# Side-chain changes in a minibinder against a Myxococcia hemerythrin-like protein

The site on this hemerythrin-like domain-containing protein from Myxococcia posed a problem of mixed chemistry. A small nonpolar patch lay among arginines, histidines and glutamates, so a binder had to cover it while accommodating charges of both signs. The starting design, a 63-residue minibinder, faced this surface with two helices.

Target sequence: MKRDPNLQDLSRDHHHALVLARRAEKTAETGSDEEITSMWESIARTFDSDLGPHFEVEEQQLLPPLEAAGEHELVGRTRSDHERLRALRAQAGDERGRLGRFGELLREHVRFEESELFPTAEKVLDPSELVAVAKASAATPTAVQRADGRAKKGSAE

Starting binder sequence: NEEEREELREKYLRRWDFFYEQFRELMEKGYDPDNEEDRELMAALMEELQFAMRKLEELEEQQ

Folding the sequences together gives this model.
């Protein structure tokens, strides 16, 4: 069971997303108000460095060819999840409730992408369409991708 | 219905297979229990495997 090499960068991003989602859910359940605020600050940083760029690669390079192939429900679900995650990050109020919902949604979104979206993309997209996803990932690497390949080399800078 | 059950079963099996492969890769890379990032990823992967197994068990009970 192996992910297409052209999707491996996106799939690797999901390791950090799962850890973040787990932290968000635990903090929402048992954290102090101060821990919840600190968790939202961590989410904002991770969104800027990892999730945002990850969503953009999917939205710009993965979803359009899937929609052209007729996968309207998968594309719609992906866009809806991305919009809901962005909204939960950006809204004010109910910091504990929003944090719990953010963690739950992010975890379910990773499950959906790995078990439904990515396998479908591997089956229905042309190799050149998958290569375009990989090139976009390489052009705007996330912090996780940088740590895997280049971050150690450039960390002294 | 039975078709919906089979679709859900296949979905949860794919989730289980994926997260099990991620667990295998973490172990092959050299899981370090003193590394906090490794510990947190391991915990997240175990929770995902447990979640998928619970869903598969629930589908079996609905027969």
């Amino acid at each position: 069971m192996k992910r297409d090499p052209n999707l491996q960068d996106l799939s690797r991003d999901h390791h950090h997303a799962l850890v973040l989602a787990r932290r968000a859910e635990k903090t929402a359940e048992t954290g102090s108000d101060e821990e919840i605020t600190s968790m939202w600050e961590s989410i904002a940083r991770t969104f800027d460095s990892d999730l945002g760029p990850h969503f953009e690669v999917e939205e710009q390079q993965l979803l359009p060819p899937l929609e052209a192939a007729g996968e309207h429900e998968l594309v719609g679900r992906t866009r809806s999840d991305h919009e809901r995650l962005r909204a939960l990050r950006a809204q004010a109020g109910d910091e504990r409730g929003r944090l719990g919902r953010f963690g739950e949604l992010l975890r379910e979104h990773v499950r959906f992408e790995e078990s439904e979206l990515f396998p479908t993309a591997e089956k229905v997209l042309d190799p050149s369409e998958l290569v375009a996803v990989a090139k976009a990932s390489a052009a705007t690497p996330t912090a996780v991708q940088r740590a895997d390949g280049r971050a150690k080399k450039g960390s002294a800078e | 219905n039975e078709e919906e059950r089979e679709e859900l079963r296949e979905k949860y099996l794919r989730r289980w297979d994926f997260f099990y492969e991620q667990f295998r890769e973490l172990m092959e890379k050299g899981y370090d229990p003193d590394n906090e990032e490794d510990r947190e990823l391991m915990a997240a992967l175990m929770e995902e495997l447990q979640f998928a197994m619970r869903k598969l068990e629930e589908l079996e009970e609905q027969q």

All structures, and all gains, losses and neutral effects, were computational estimates rather than measurements. Each step modified the running best, initially the starting design.

## 1. F19S/E40A

Relative to the running best, F19S/E40A was predicted to strongly disfavor complex formation. Binder Phe19, on helix 1, had rested against target Leu18 and Arg111, while Glu40, on helix 2, had touched target Val19 and paired with Arg23. The variant could not be placed reliably, perhaps because nonpolar bulk and a complementary charge disappeared together.

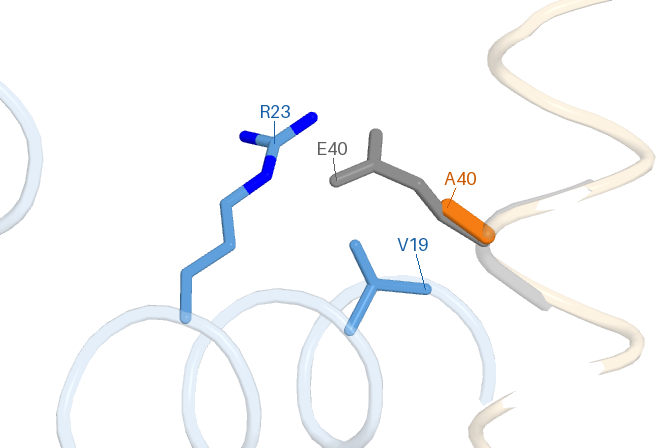
E40A overlaid on the earlier pose, with the old side chain gray, the new one orange, and target Val19 and Arg23 blue. The close-ups each come from a single predicted structure, whose polar contacts are dashed; the discussion ignores those that don't recur across predictions.

## 2. L45A/E48A

The L45A/E48A variant showed greatly reduced predicted binding, with no dependable docking arrangement. On binder helix 2, Glu48 had contacted target Leu18 and formed salt bridges with Arg107 and Arg111, whereas binder Leu45 had only grazed that leucine. Losing the carboxylate was therefore the likelier cause.

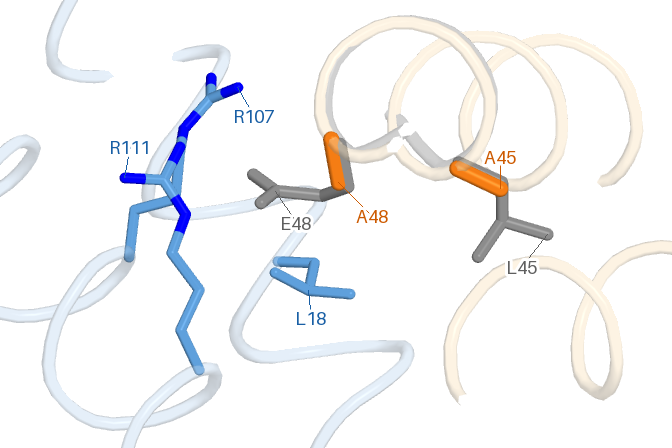
L45A/E48A overlaid on the earlier pose, beside target Leu18, Arg107 and Arg111.

## 3. F19W/E40P/E48M

When F19W/E40P/E48M was introduced, modelled binding was severely weakened, and the binder's position became uncertain. The changes removed the acids facing target Arg23, Arg107 and Arg111 and enlarged the ring beside Leu18. Proline may also have distorted binder helix 2.

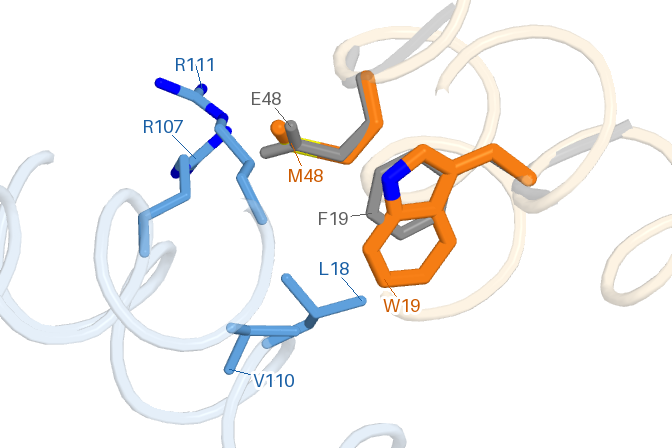
F19W and E48M overlaid on the earlier pose, near target Leu18, Arg107 and Arg111.

## 4. E40N/L41M

In the E40N/L41M variant, the computed interaction was much weakened, and no well-defined complex emerged. Neutral asparagine could not reproduce the salt bridge to target Arg23, and flexible methionine replaced the binder leucine seated against target His15 and Val19. Either could have contributed.

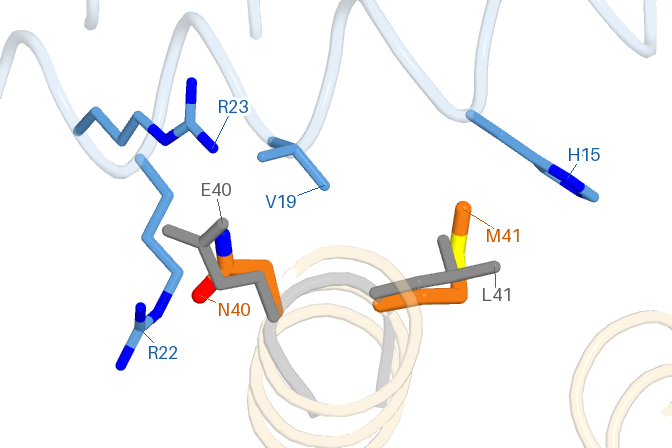
E40N/L41M overlaid on the earlier pose, with target His15, Val19 and Arg23.

## 5. E7R/F51Y/M53R

Introducing E7R/F51Y/M53R gave tighter predicted binding, and this variant became the running best. Binder Tyr51, on helix 2, lay against target Arg111 as phenylalanine had, an arrangement that suits a flat guanidinium group. Binder positions 7 and 53 made no persistent target contact before or after, so the contacts did not explain the gain.

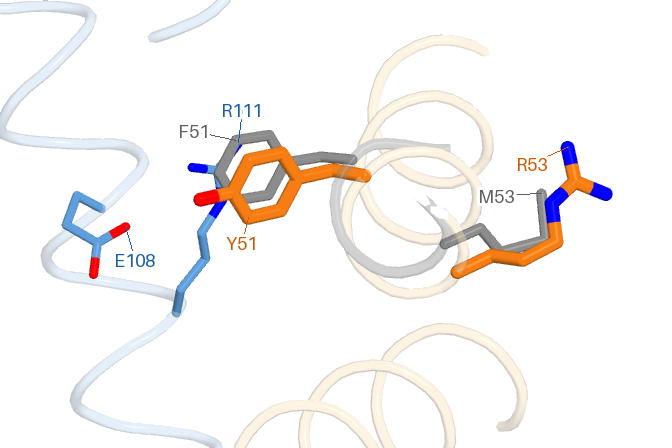
F51Y and M53R, shown with target Glu108 and Arg111.

## 6. R14V/E48L

Compared with the running best, R14V/E48L was expected to strongly disfavor association. Binder Arg14, on helix 1, had hydrogen-bonded to the backbone of target Ser115 and touched Pro119; valine found no lasting partner. The binder docked differently, with its Leu48 against target His15 and His16, possibly because no acid remained there to hold Arg107 and Arg111.

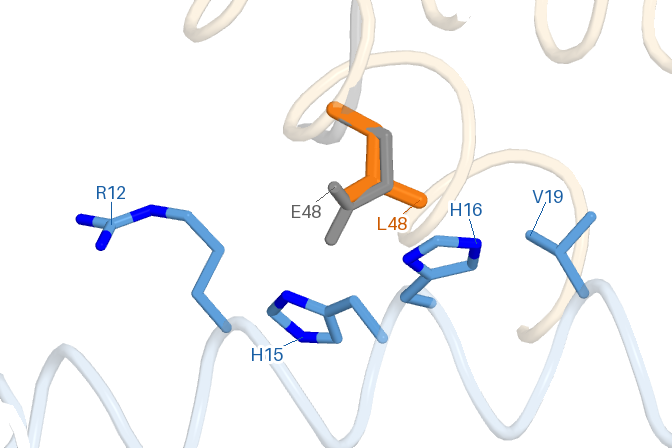
E48L with the old binder overlaid on the new pose, near target His15 and His16.

## 7. F18W/A44L/E48Q

The F18W/A44L/E48Q variant showed sharply reduced computed binding and no reliable placement. Binder Phe18 had leaned on target Glu114, and binder Ala44 on target Leu18, so larger side chains may have crowded both sites. Glutamine kept the shape of binder Glu48 but lacked its charge.

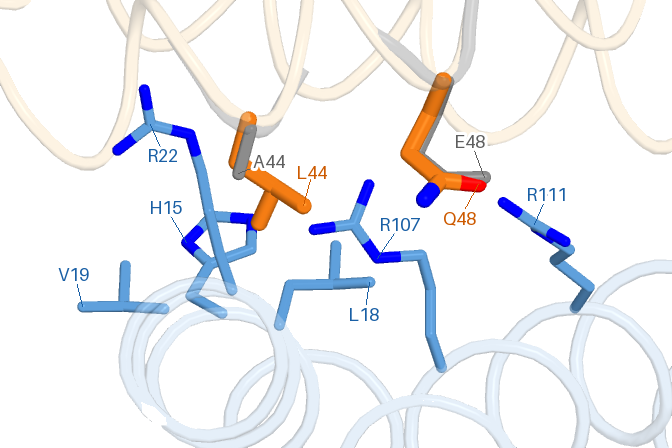
A44L and E48Q overlaid on the earlier pose, among target Leu18, Val19, Arg107 and Arg111.

## 8. R14L/L41Q/E47D

When R14L/L41Q/E47D was introduced, predicted binding was greatly weakened, leaving the complex poorly defined. The binder lost its hydrogen-bond donor to target Ser115 and placed a polar amide beside Val19. Binder Glu47, which had bridged target Arg22 and Arg107, was also shortened. These effects could not be separated.

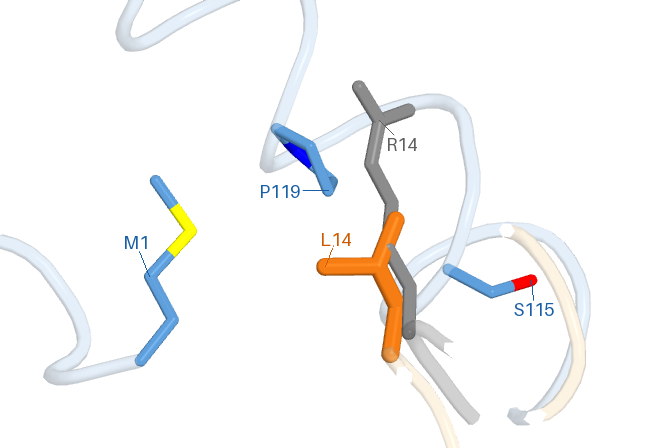
R14L, shown with target Met1, Ser115 and Pro119.

## 9. F19L/Q22R/E48Q

In the F19L/Q22R/E48Q variant, the modelled interaction was far weaker, with no trustworthy geometry. Binder Gln22, on helix 1, had hydrogen-bonded to target His15, and arginine may have fitted poorly there. The binder also lost its ring against target Leu18 and its charge opposite Arg107 and Arg111.

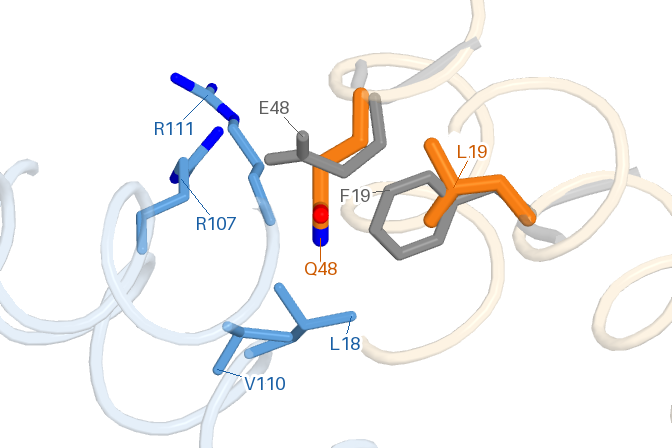
F19L and E48Q overlaid on the earlier pose, beside target Leu18, Arg107 and Arg111.

## 10. R7N/E40N/L45M

Introducing R7N/E40N/L45M gave much looser predicted binding and an uncertain placement. Binder Arg7 and Leu45 had made little or no target contact. Loss of the salt bridge from binder Glu40 to target Arg23 was thus the simplest inference, consistent with step 4.

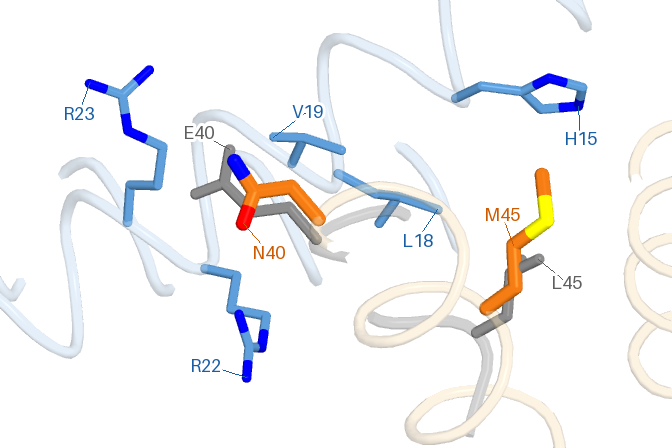
E40N and L45M, shown with target Leu18, Val19 and Arg23.

## 11. R15Y/L49I

Relative to the running best, R15Y/L49I was predicted to favor complex formation, and both changes were carried forward. Binder Arg15, on helix 1, had paired with target Glu108 and Glu116 but sat near the like-charged Arg111. Tyrosine instead lay across target Arg111, Glu114 and Ser115, while binder position 49 stayed out of steady contact.

Binder Lys11, Phe18 and Phe19 gained contacts with target Ser115, Met1 and Glu114, respectively. Binder Arg14 lost its hydrogen bond, and binder Glu48 its salt bridge to target Arg107. Reduced repulsion and broader packing plausibly outweighed these losses, although neither change was tested alone.

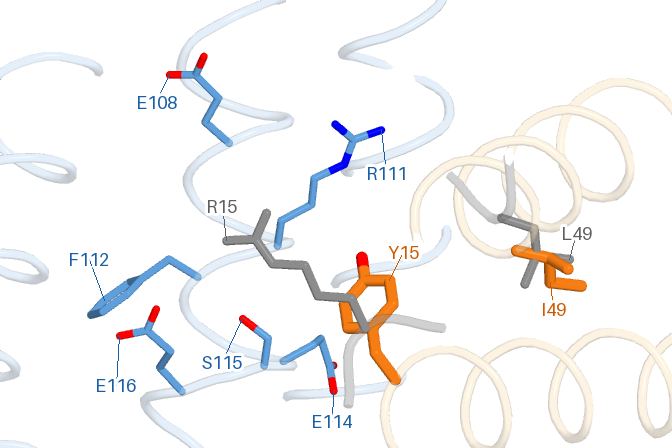
R15Y/L49I, shown with target Glu108, Arg111, Glu114, Ser115 and Glu116.

## 12. E40H/L41F/E48K

The E40H/L41F/E48K variant showed drastically reduced predicted binding and could not be docked convincingly. Binder Lys48 put a positive charge where glutamate had paired with target Arg111, presumably causing repulsion. The acid facing target Arg23 was also lost, and phenylalanine added bulk beside Val19.

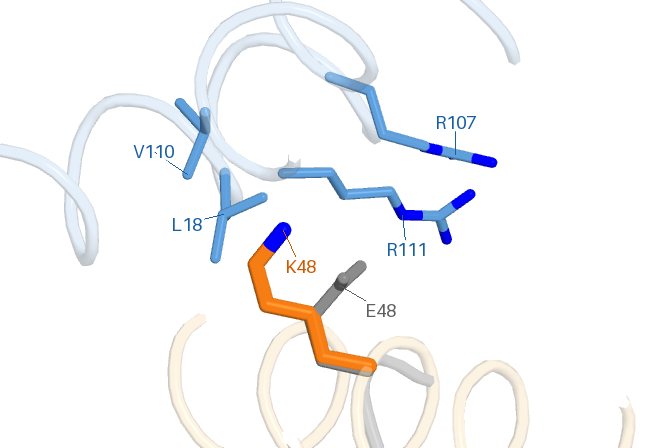
E48K overlaid on the earlier pose, near target Leu18, Arg107 and Arg111.

## 13. D17Y/F19L

When D17Y/F19L was introduced, computed binding was left essentially unchanged, and the variant was not retained. On binder helix 1, Tyr17 settled against target Met1, which aspartate had only brushed. Binder Leu19 lost target Glu114 and scarcely reached Leu18. Either the phenyl ring was dispensable, or new contacts, including binder Arg14 against target Pro119, compensated.

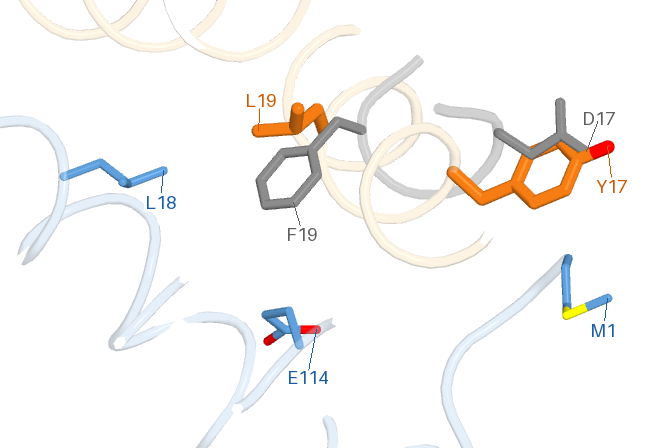
D17Y/F19L, shown with target Met1, Leu18 and Glu114.

## 14. E37A/L41F/E47D

In the E37A/L41F/E47D variant, the predicted interaction was weakened, although alanine removed a binder acid near target Asp148. Binder Asp47 kept the salt bridge to target Arg22 but lost Arg107, probably through shorter reach. Binder Phe41 exchanged target His15 for His16, and binder Gln22 lost its hydrogen bond to target His15.

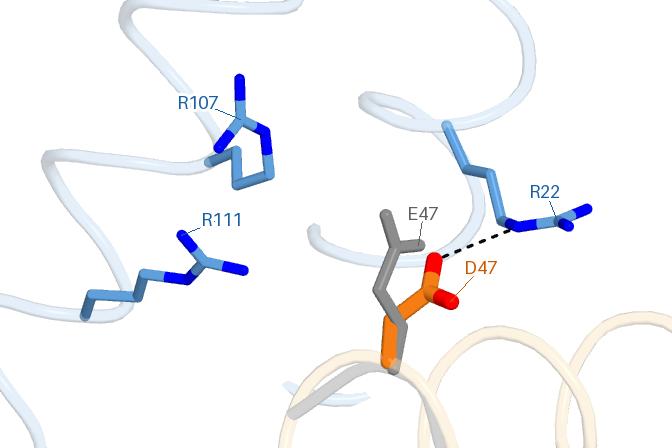
E47D, shown with target Arg22, Arg107 and Arg111.

## 15. E25N/E37R/L41M

Introducing E25N/E37R/L41M gave looser modelled binding. On binder helix 1, Asn25 lost the salt bridge to target Arg12, and on helix 2, Arg37 merely skimmed target His16. Binder Met41 kept leucine's partners and added target His16, but the hydrogen bond from binder Gln22 again disappeared. The lost polar contacts may have outweighed a new salt bridge from binder Arg7 to target Glu116.

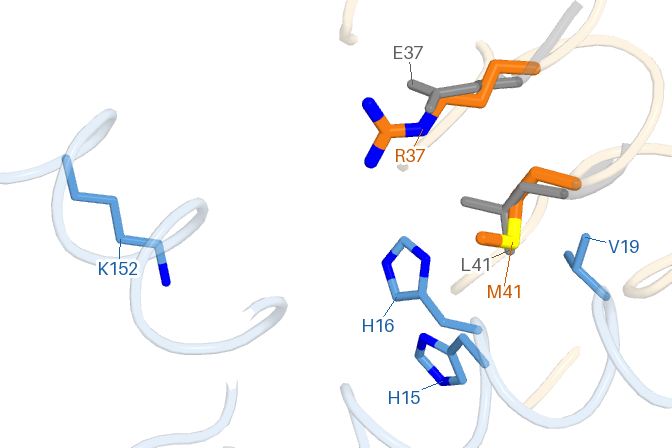
E37R and L41M, shown with target His15, His16, Val19 and Lys152.

## 16. K11E/E21R/A43I

Against the running best, K11E/E21R/A43I was computed to strongly disfavor complex formation. Binder Lys11, on helix 1, had paired with target Glu116, and glutamate brought like charges together there. This reversal seemed the likeliest cause, since binder position 21 stayed peripheral and binder Ile43 made fuller contact with target Arg22.

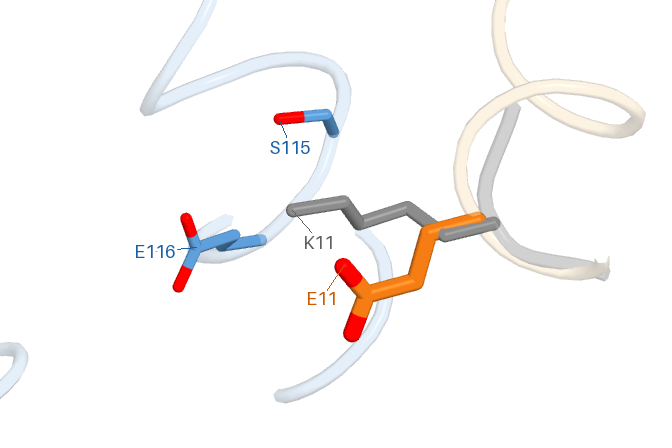
K11E, shown with target Ser115 and Glu116.

## 17. F18Y/F19M

The F18Y/F19M variant showed about the same predicted binding and was not retained. Binder Tyr18 kept target Arg3 and Glu114 while exchanging Met1 for Ser11, and binder Met19 kept target Leu18 but lost Glu114. Binder Glu48 regained its salt bridge to target Arg107. These conservative changes apparently traded comparable contacts.

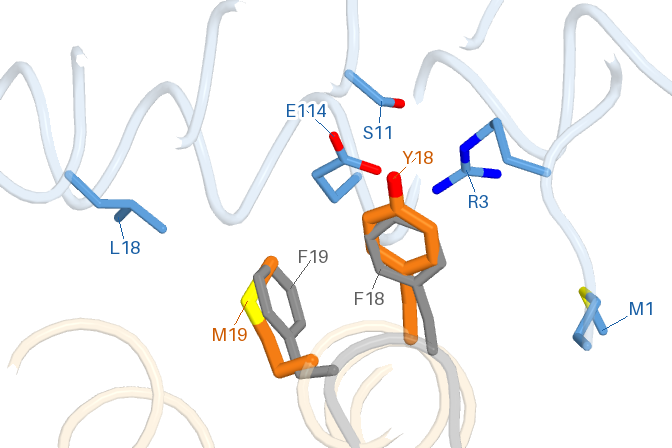
F18Y/F19M, shown with target Met1, Arg3, Ser11, Leu18 and Glu114.

## 18. R14Y/E40Y/L41Q

When R14Y/E40Y/L41Q was introduced, predicted binding was greatly weakened. Binder Tyr14 gained hydrogen bonds to target Arg3 and Glu122, where arginine had only grazed Met1. However, binder Tyr40 touched target Arg23 without a salt bridge, and binder positions 40 and 41 both lost target Val19. The peripheral gains apparently could not offset these losses.

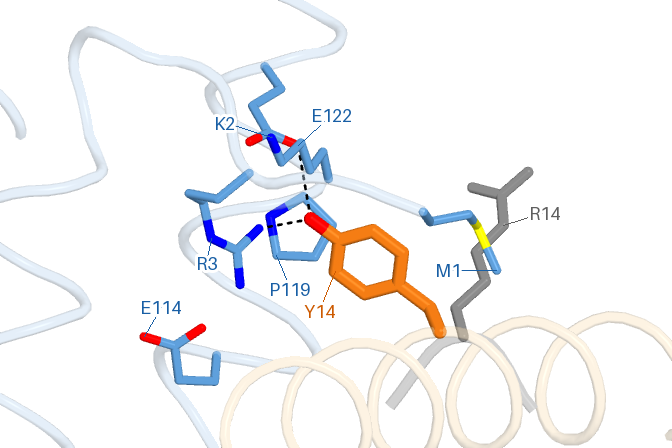
R14Y, shown with target Met1, Arg3, Pro119 and Glu122.

## The best design and the target's preferences

The best design came from step 11 and carried E7R/R15Y/L49I/F51Y/M53R. It was predicted to bind far better than the start, with a confidently modelled interface.

Final binder sequence: NEEERERLREKYLRYWDFFYEQFRELMEKGYDPDNEEDRELMAALMEEIQYARRKLEELEEQQ

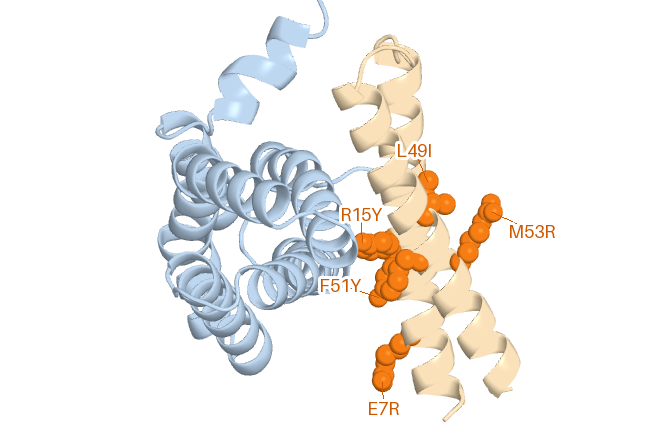
The final complex, with the target pale blue, the binder pale orange, and side chains differing from the start as orange spheres.

On binder helix 2, the predictions favored glutamates facing the target's arginines: position 40 for Arg23, 47 for Arg22 and Arg107, and 48 for Arg111. Between them, binder Leu41 and the small Ala44 covered target His15, Leu18 and Val19. Every variant altering binder position 40, 41, 47 or 48 fared worse, although each carried other changes too.

On helix 1, the favored design placed Lys11 opposite target Glu116, Gln22 beside target His15, and Glu25 opposite target Arg12. Uncharged aromatic rings at binder positions 15 and 51 lay against target Arg111. In paired changes, binder position 18 tolerated tyrosine, and position 19 leucine or methionine.

The predictions argued against neutralizing, shortening or reversing the arginine-facing acids, replacing binder Leu41 with polar, bulkier or more flexible side chains, and placing an acid beside target Glu116.